Target, a lipocalin-like domain-containing protein from an unclassified Geobacter: MKRSLCLITIFMLIAIGCSKPETRLIGKWKSPTVQGFVAEFNKDNTGFTSTVVPGHAGKIAAEMNKLPFKWTISKDGKIKINEDKAEYFGKLAGNTLELEVNGATVVLEKAK

Starting binder, an antibody Fv: VH: EVQLLESGGGLVQPGGSLRLSCAASGFTLKDYIMSWVRQAPGKGLEWVSAISRDGSSTYYADSVKGRFTISRDNSKNTLYLQMNSLRAEDTAVYYCARLIMIRSIRIDLWGRGTLVTVSS VL: QSVLTQPPSVSAAPGQKVTISCSGSSSNIGSNAVSWYQQLPGTAPKLLIYDNNKRPSGIPDRFSGSKSGTSATLGITGLQTGDEADYYCGTWDDNLDELVFGGGTKLTVL

Predicted complex (target, then binder):
Amino acid sequence: MKRSLCLITIFMLIAIGCSKPETRLIGKWKSPTVQGFVAEFNKDNTGFTSTVVPGHAGKIAAEMNKLPFKWTISKDGKIKINEDKAEYFGKLAGNTLELEVNGATVVLEKAK
Amino acid sequence: EVQLLESGGGLVQPGGSLRLSCAASGFTLKDYIMSWVRQAPGKGLEWVSAISRDGSSTYYADSVKGRFTISRDNSKNTLYLQMNSLRAEDTAVYYCARLIMIRSIRIDLWGRGTLVTVSS
Amino acid sequence: QSVLTQPPSVSAAPGQKVTISCSGSSSNIGSNAVSWYQQLPGTAPKLLIYDNNKRPSGIPDRFSGSKSGTSATLGITGLQTGDEADYYCGTWDDNLDELVFGGGTKLTVL
């Protein structure tokens, strides 16, 4: 039983692990704890952070609050972000993204 | 110490052009959405234009759309409004405004204003 | 022609209380937070109240705000002659996709 579960788990992890870290990073991310904070990582190594307001105005607020960046990611999931003259670091760990901004860690989860 | 200072207002004939500048001090302009609000003499406030933090998205009131262009130079901490095809109804004090769209939408900092008079 | 309706003027004696109303619709006050701006004679506006009832640093607690349904109210107690100003409500309008203001209320302290 445990050996069969380990083999199934290893096989499923191997199948999931076939995707590169950048493929897992690409997409939209939301912070569950920092109100309205979102990040998007694009296939062309660009991205942005933004902040939204509740309700109908949220789309416009997200567009108006964009702050663009460029990014790279290493094979171990460490992320480097260049935003204008500032350099930020992050880490992709499973389904969570951690960004270090101004000495604080912001945690994000993948959005749909 | 945090302030916005507008310049470039003056008297102009109908059909003329004018460029307003707004110098920000005491804070980093790129961290904020910026806006222009105008007030005709003896009248209320009208939201005229806004520009996103990185300059990629803009808003214009219908009354100025196609005639006015908002822009920013974050390296110079400066906001601009290019006004073309000016009309008498554009006569107003123009305020540079810092627009907040976090939790709610409001203006938290106003410049001193610069007067634009459009008259023959 | 303002999207939000305010009385053109209000007045009261020093030390008294006054309220200034702001009437809107479901697309603006009914859906979005209200801010208030004070414009002293010959000066630029400044933010007085935001998020319906919050005061920025430096605004005394004799200024208050509230919102109910599609209407908002600015309250001023302990009136001083230095409170003579124009007062504007402002909010986001979901149909127009813009920031809209009331027509302004001139407060006179007699």

The site centers on a helical stretch of the target (His56, Ala57, Ile60, Ala61, Glu63, Met64, Asn65), bordered by strand residues Thr51, Leu67, Pro68, Glu83 and Ala86 and loop residues Val53, Lys66 and Lys85. Binder residues carry H: for the heavy chain or L: for the light chain, numbered sequentially along each; unprefixed residues belong to the target.

All structures and binding effects here come from computational prediction, not laboratory measurement. Each round is built on and compared with the baseline, the best design so far.

Round 1. What happens with H:Lys30 to Asn, H:Arg103 to Ala and L:Trp92 to Thr?

Prediction: The design ranks far worse, and cannot be placed reliably on the target. H:Lys30 in CDR-H1 formed a salt bridge with Glu83, L:Trp92 in CDR-L3 covered Ala57 and Ile60, and H:Arg103 in CDR-H3 only grazed the target. Losing the charge pair or the aromatic cover could hurt, but the effects cannot be separated.

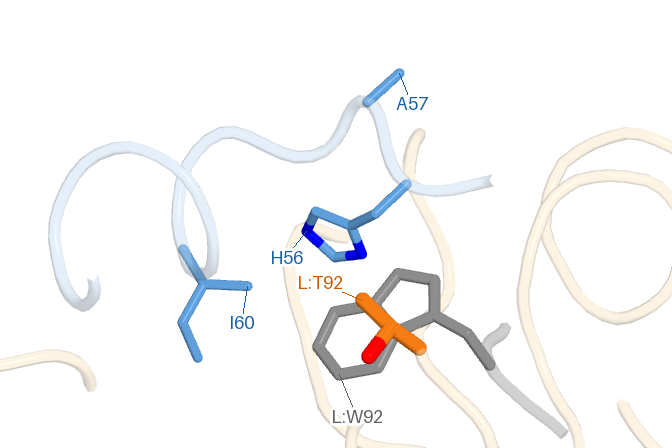
L:Trp92 to Thr near His56, Ala57 and Ile60, with the old side chain gray, the new one orange and target residues blue. Throughout, dashed lines are the polar contacts of just the one model drawn; the discussion ignores those that don't recur across predictions.

Round 2. How about H:Ile33 to Tyr, H:Ser104 to Ile and L:Asp94 to Tyr?

Prediction: This variant is far inferior by the score, with no dependable binding geometry. H:Ile33 lay against Met64, H:Ser104 brushed Val53, and L:Asp94 had a backbone hydrogen bond to His56. All the replacements are larger, so crowding is plausible, though unconfirmed.

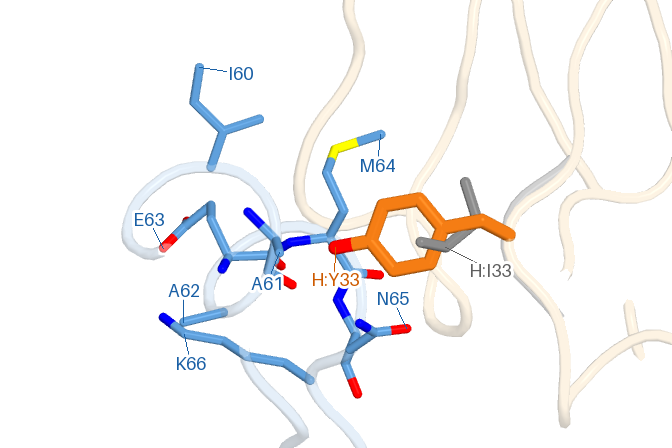
H:Ile33 to Tyr, overlaid on the earlier design's pose, beside target residues Ile60 through Lys66.

Round 3. What follows from H:Lys30 to Phe, H:Arg53 to Leu and H:Met101 to Ile?

Prediction: Predicted affinity is far lower, and the pose is uncertain. H:Arg53 in CDR-H2 hydrogen-bonded to the backbones of Met64 and Asn65, while H:Met101 rested on Ala61 and Met64. The changes remove positive charges, including the partner of Glu83, and swap a flexible methionine for a branched side chain. Any of these might contribute.

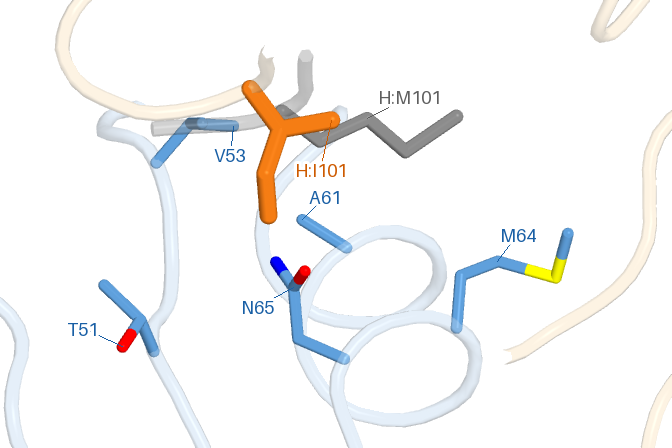
H:Met101 to Ile, overlaid on the earlier design's pose, near Ala61, Met64 and Asn65.

Round 4. What does H:Ala50 to Met do alone?

Prediction: It ranks better and becomes the baseline. Alanine at this CDR-H2 position hardly reached Met64, whereas methionine lies against it. The longer, flexible, nonpolar side chain probably fills spare room beside the target's own methionine.

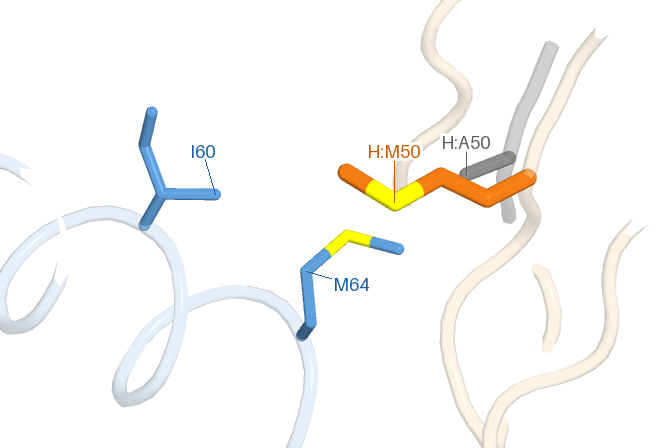
H:Ala50 to Met beside Ile60 and Met64.

Round 5. How do H:Arg53 to Leu, H:Ser57 to Tyr and H:Met101 to Leu fare?

Prediction: The combination is inferior by the score. H:Leu53 keeps the backbone bond to Met64 but loses the bond to Asn65, and H:Tyr57 touches Glu63 without serine's hydrogen bond. H:Leu101 adds contact with Ile60, while L:Trp92 loses Ala57 and L:Asp97 loses Ile60. The new nonpolar contact apparently does not repay these losses.

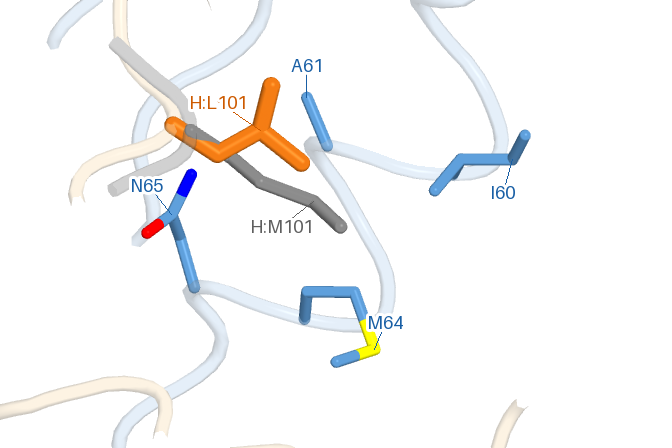
H:Met101 to Leu among Ile60, Ala61, Met64 and Asn65.

Round 6. What comes of H:Ser52 to Gly, H:Arg103 to Pro and H:Arg106 to Tyr?

Prediction: Predicted affinity is higher, and all three changes carry forward. H:Gly52 has less contact with Met64 than serine had, and neither H:Pro103 nor H:Tyr106 touches the target consistently. Nearby, H:Ile102 gains Val53, while H:Met101 loses its backbone bond to Asn65. The contacts give no clear explanation, although glycine and proline may alter how the loops sit.

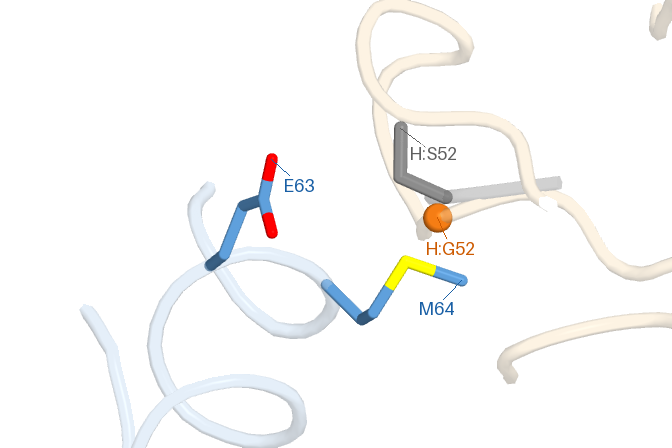
H:Ser52 to Gly near Glu63 and Met64.

Round 7. What about H:Arg53 to Phe, H:Tyr59 to Arg and L:Trp92 to Gln?

Prediction: The result ranks far worse, and no trustworthy complex emerges. H:Tyr59 covered Ile60 and Met64 and hydrogen-bonded to Glu63, while L:Trp92 covered Ala57 and Ile60. Polar replacements likely suit this nonpolar helix face poorly, but the loss of H:Arg53 could matter as well.

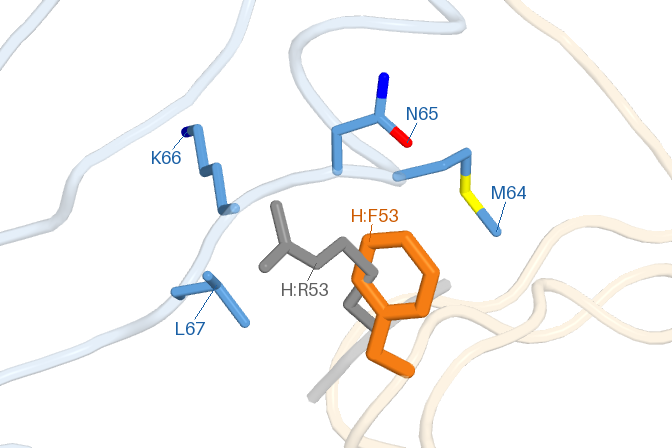
H:Arg53 to Phe alongside Met64, Asn65, Lys66 and Leu67.

Round 8. Where do H:Lys30 to Tyr, H:Met101 to Leu and L:Asp94 to Met lead?

Prediction: Predicted affinity is lower. H:Tyr30 meets Leu67 but cannot form the Glu83 salt bridge. H:Leu101 keeps Ala61 and Met64 but gives up Ile60, and L:Met94 touches His56 without the backbone bond. L:Trp92 also loses Ala57. With both polar and nonpolar contacts gone, no single change can be blamed.

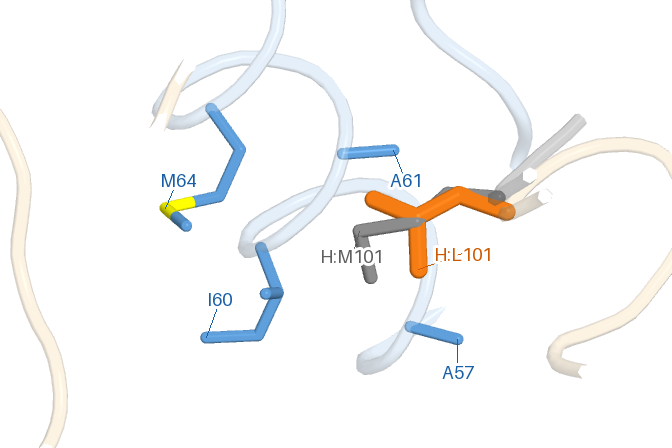
H:Met101 to Leu with Ala57, Ile60, Ala61 and Met64.

Round 9. What is the effect of H:Ile33 to Leu, H:Asp54 to Ser and L:Trp92 to Phe?

Prediction: This design is superior by the score and becomes the baseline. H:Leu33 reaches Asn65 as well as Met64, and H:Ser57 gains contact with Met64. H:Ser54 still meets Pro68, and the smaller ring of L:Phe92 still covers Ala57 and Ile60. A closer fit around Met64 may explain the gain, which belongs to the changes as a group.

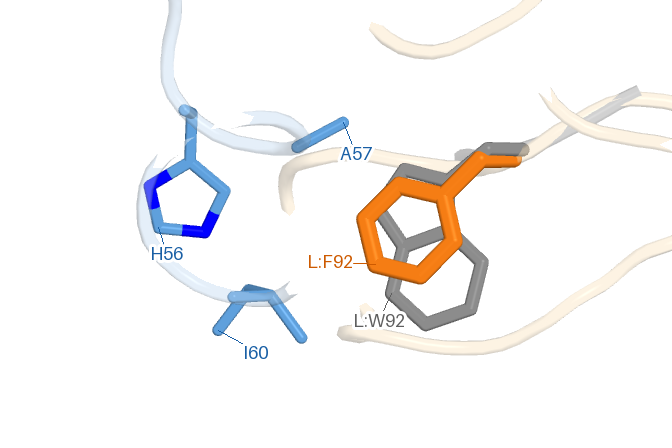
L:Trp92 to Phe beside His56, Ala57 and Ile60.

Round 10. What if H:Gly52 to Ser restores the starting residue?

Prediction: The design ranks far worse. Serine contacts Met64 more than glycine does, and L:Asp97 gains Ile60, but H:Leu33 loses Asn65 and H:Ser57 loses Met64. In this baseline, even a small side chain seems to keep its neighbors from settling against the helix. This suggests that glycine contributed in round 6.

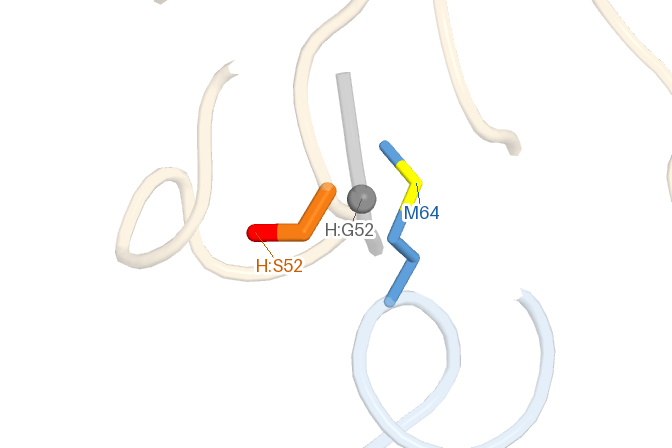
H:Gly52 to Ser next to Met64.

Round 11. How does the binder respond to H:Arg53 to Phe, H:Ser57 to Ile and L:Phe92 to Leu?

Prediction: Its predicted affinity is far lower. Each new residue keeps its predecessor's target partners, and L:Asp97 gains Ile60. However, H:Lys30 stops nestling against Leu67 and Glu83, and H:Leu33 loses Asn65. The cost may lie in these knock-on effects on CDR-H1.

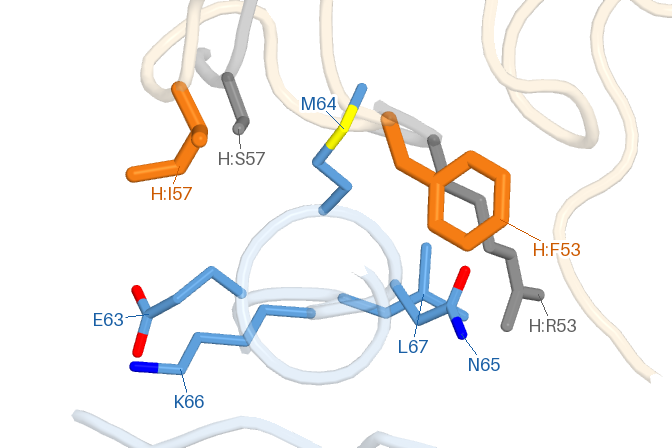
H:Arg53 to Phe and H:Ser57 to Ile along target residues Glu63 through Leu67.

Round 12. What does H:Ser54 to Leu bring?

Prediction: It is inferior by the score. Leucine touches Leu67 in addition to Pro68, and L:Asp97 picks up Ile60, so the contacts do not account for the decline. Perhaps a bulky nonpolar group suits this loop position less well than a small polar one.

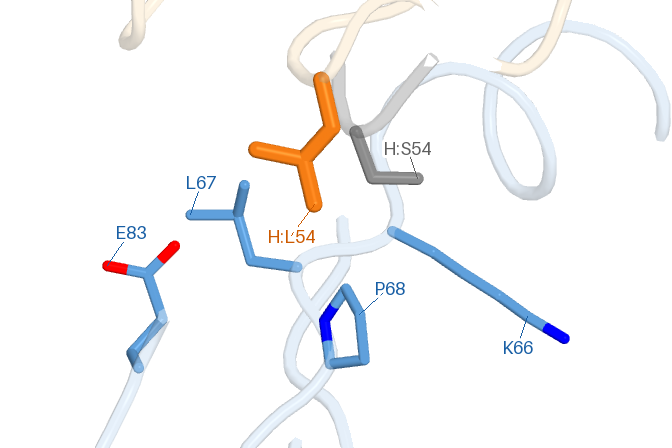
H:Ser54 to Leu near Lys66, Leu67, Pro68 and Glu83.

Round 13. What results from H:Ile102 to Ser, H:Ile105 to Gly and L:Asp94 to Tyr?

Prediction: The variant ranks about level, and the baseline stays. H:Ile102 lay against Thr51, Val53 and Ala61, but serine only skims Val53; H:Gly105 loses a faint contact with Ala57. The hydrogen bonds from L:Asp94 and L:Asp97 to His56 disappear, as does H:Leu33's contact with Asn65. In exchange, H:Ser57 bonds to the Glu63 backbone, L:Ser31 meets His56 and L:Asp97 meets Ile60. Gains and losses may cancel.

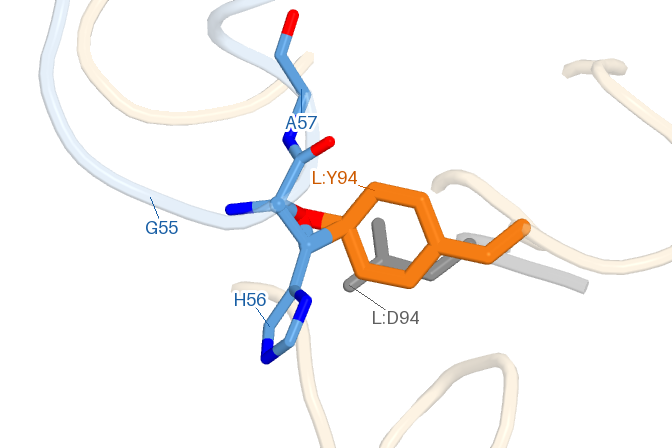
L:Asp94 to Tyr beside Gly55, His56 and Ala57.

Round 14. How does H:Ser57 to Ala compare?

Prediction: Predicted affinity is essentially unchanged, so serine stays. Alanine sits against Glu63 and Met64 just as serine does. In this baseline the hydroxyl makes no hydrogen bond to Glu63, which probably explains why it is dispensable.

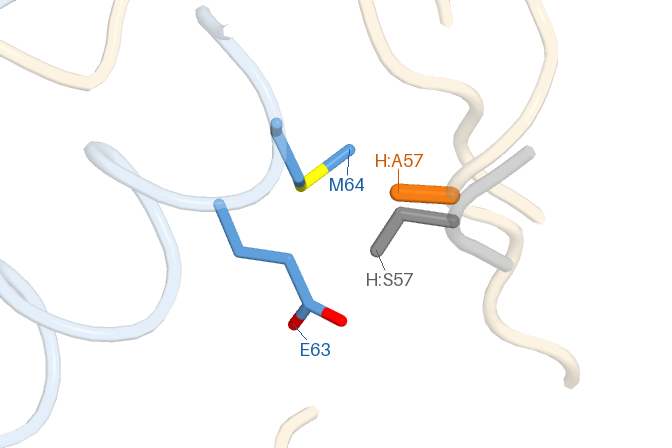
H:Ser57 to Ala next to Glu63 and Met64.

Round 15. What happens with H:Ser54 to Asp, L:Asn95 to Ser and L:Asp97 to Ile?

Prediction: The set ranks worse. H:Asp54 still meets Pro68, and L:95 stays clear of the target with either residue. L:Ile97 trades a hydrogen bond to His56 for nonpolar contact with Ile60. L:Asp94 bonds to His56 differently, H:Arg53 regains its bond to the Asn65 backbone, and H:Leu33 loses Asn65. The restored charge at H:54 or the trade at L:97 could be responsible.

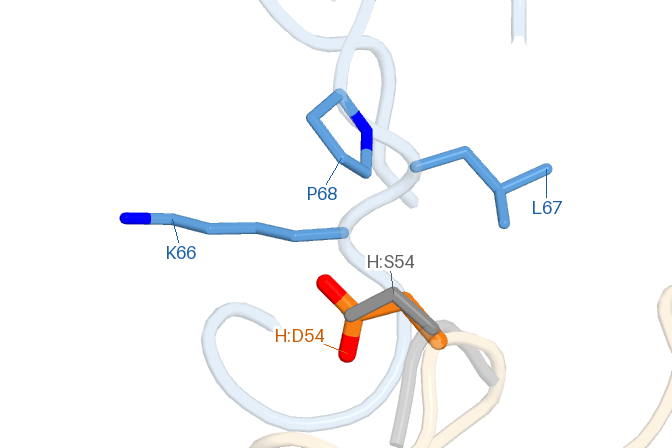
H:Ser54 to Asp near Lys66, Leu67 and Pro68.

Round 16. What does H:Arg53 to Ser do by itself?

Prediction: It is far inferior by the score. Serine keeps the backbone bond to Met64 and the contacts with Asn65 and Leu67, even adding a hydrogen bond to Asn65. Yet H:Lys30 no longer lies snugly against Leu67 and Glu83, as in round 11. Arginine's long, charged side chain may help organize this edge of the interface.

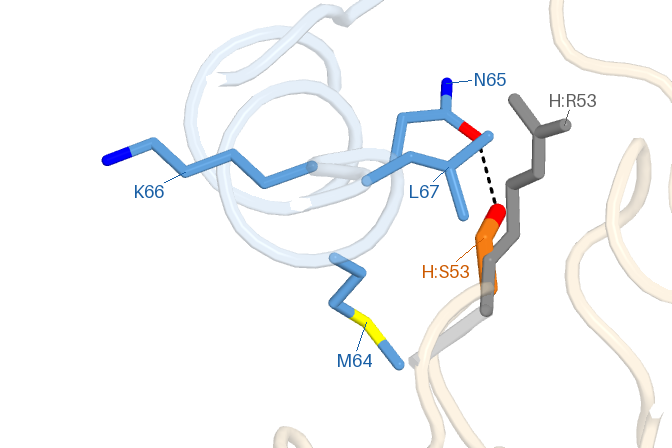
H:Arg53 to Ser alongside Met64, Asn65, Lys66 and Leu67.

Round 17. And H:Lys30 to Leu, H:Ser57 to Thr and L:Asp94 to Tyr?

Prediction: Predicted affinity is lower. H:Leu30 keeps Leu67 but loses Glu83 and its salt bridge. H:Thr57 keeps Met64 but loses Glu63, and L:Tyr94 touches His56 without the backbone bond, while L:Asp97 gains Ile60. The missing charge pair is a plausible cause, though it is not isolated.

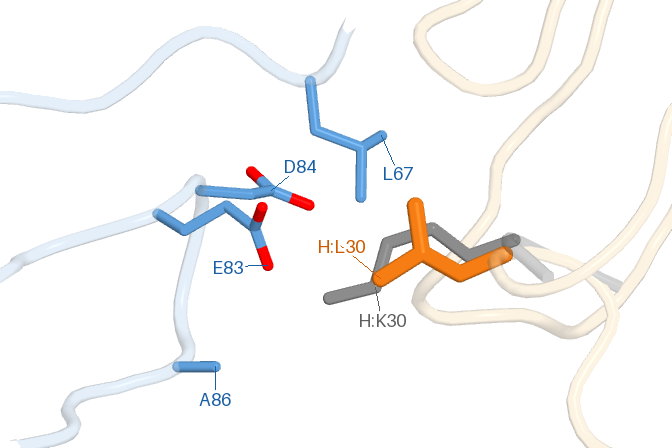
H:Lys30 to Leu near Leu67, Glu83, Asp84 and Ala86.

The best design overall is the one from round 9. It ranks far better than the start, with a confidently predicted interface, and carries H:Leu33, H:Met50, H:Gly52, H:Ser54, H:Pro103, H:Tyr106 and L:Phe92.

Final sequences: VH: EVQLLESGGGLVQPGGSLRLSCAASGFTLKDYLMSWVRQAPGKGLEWVSMIGRSGSSTYYADSVKGRFTISRDNSKNTLYLQMNSLRAEDTAVYYCARLIMIPSIYIDLWGRGTLVTVSS VL: QSVLTQPPSVSAAPGQKVTISCSGSSSNIGSNAVSWYQQLPGTAPKLLIYDNNKRPSGIPDRFSGSKSGTSATLGITGLQTGDEADYYCGTFDDNLDELVFGGGTKLTVL

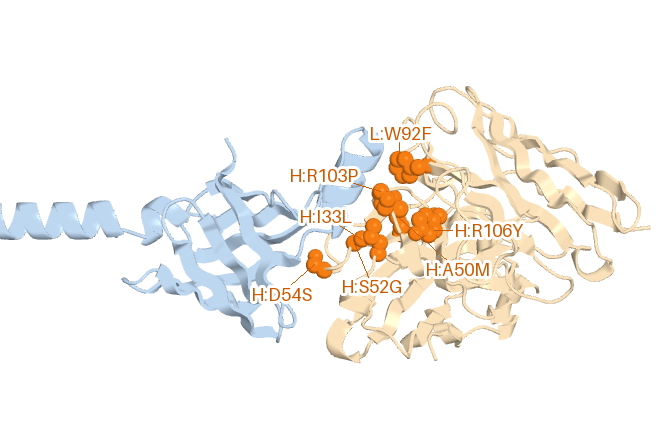
The final complex, with the target pale blue, the binder pale orange and side chains that differ from the start as orange spheres.

The predictions favor a close, largely nonpolar fit around the target's helix. Met64 is the center, met by H:Leu33, H:Met50 and H:Tyr59, with glycine at H:52 apparently leaving room and a small serine or alanine at H:57. Along the helix, flexible H:Met101 covers Ile60 and Ala61, and an aromatic ring at L:92 covers Ala57 and Ile60.

At the edge, the predictions favor arginine at H:53, serine at H:54 beside Pro68, and lysine at H:30 paired with Glu83, although that lysine is never changed alone. L:Asp94 and L:Asp97 hydrogen-bond to His56, and H:Ile102 reaches Thr51 and Val53, but these contacts seem more negotiable, since one variant gives them up and ranks about level.

The changes most clearly disfavored are adding a side chain at H:52, shortening H:Arg53 to serine and placing leucine at H:54. Combinations that remove H:Lys30 or the ring at L:92 also consistently rank worse. An added contact is not enough on this target: check what the neighboring residues lose in return.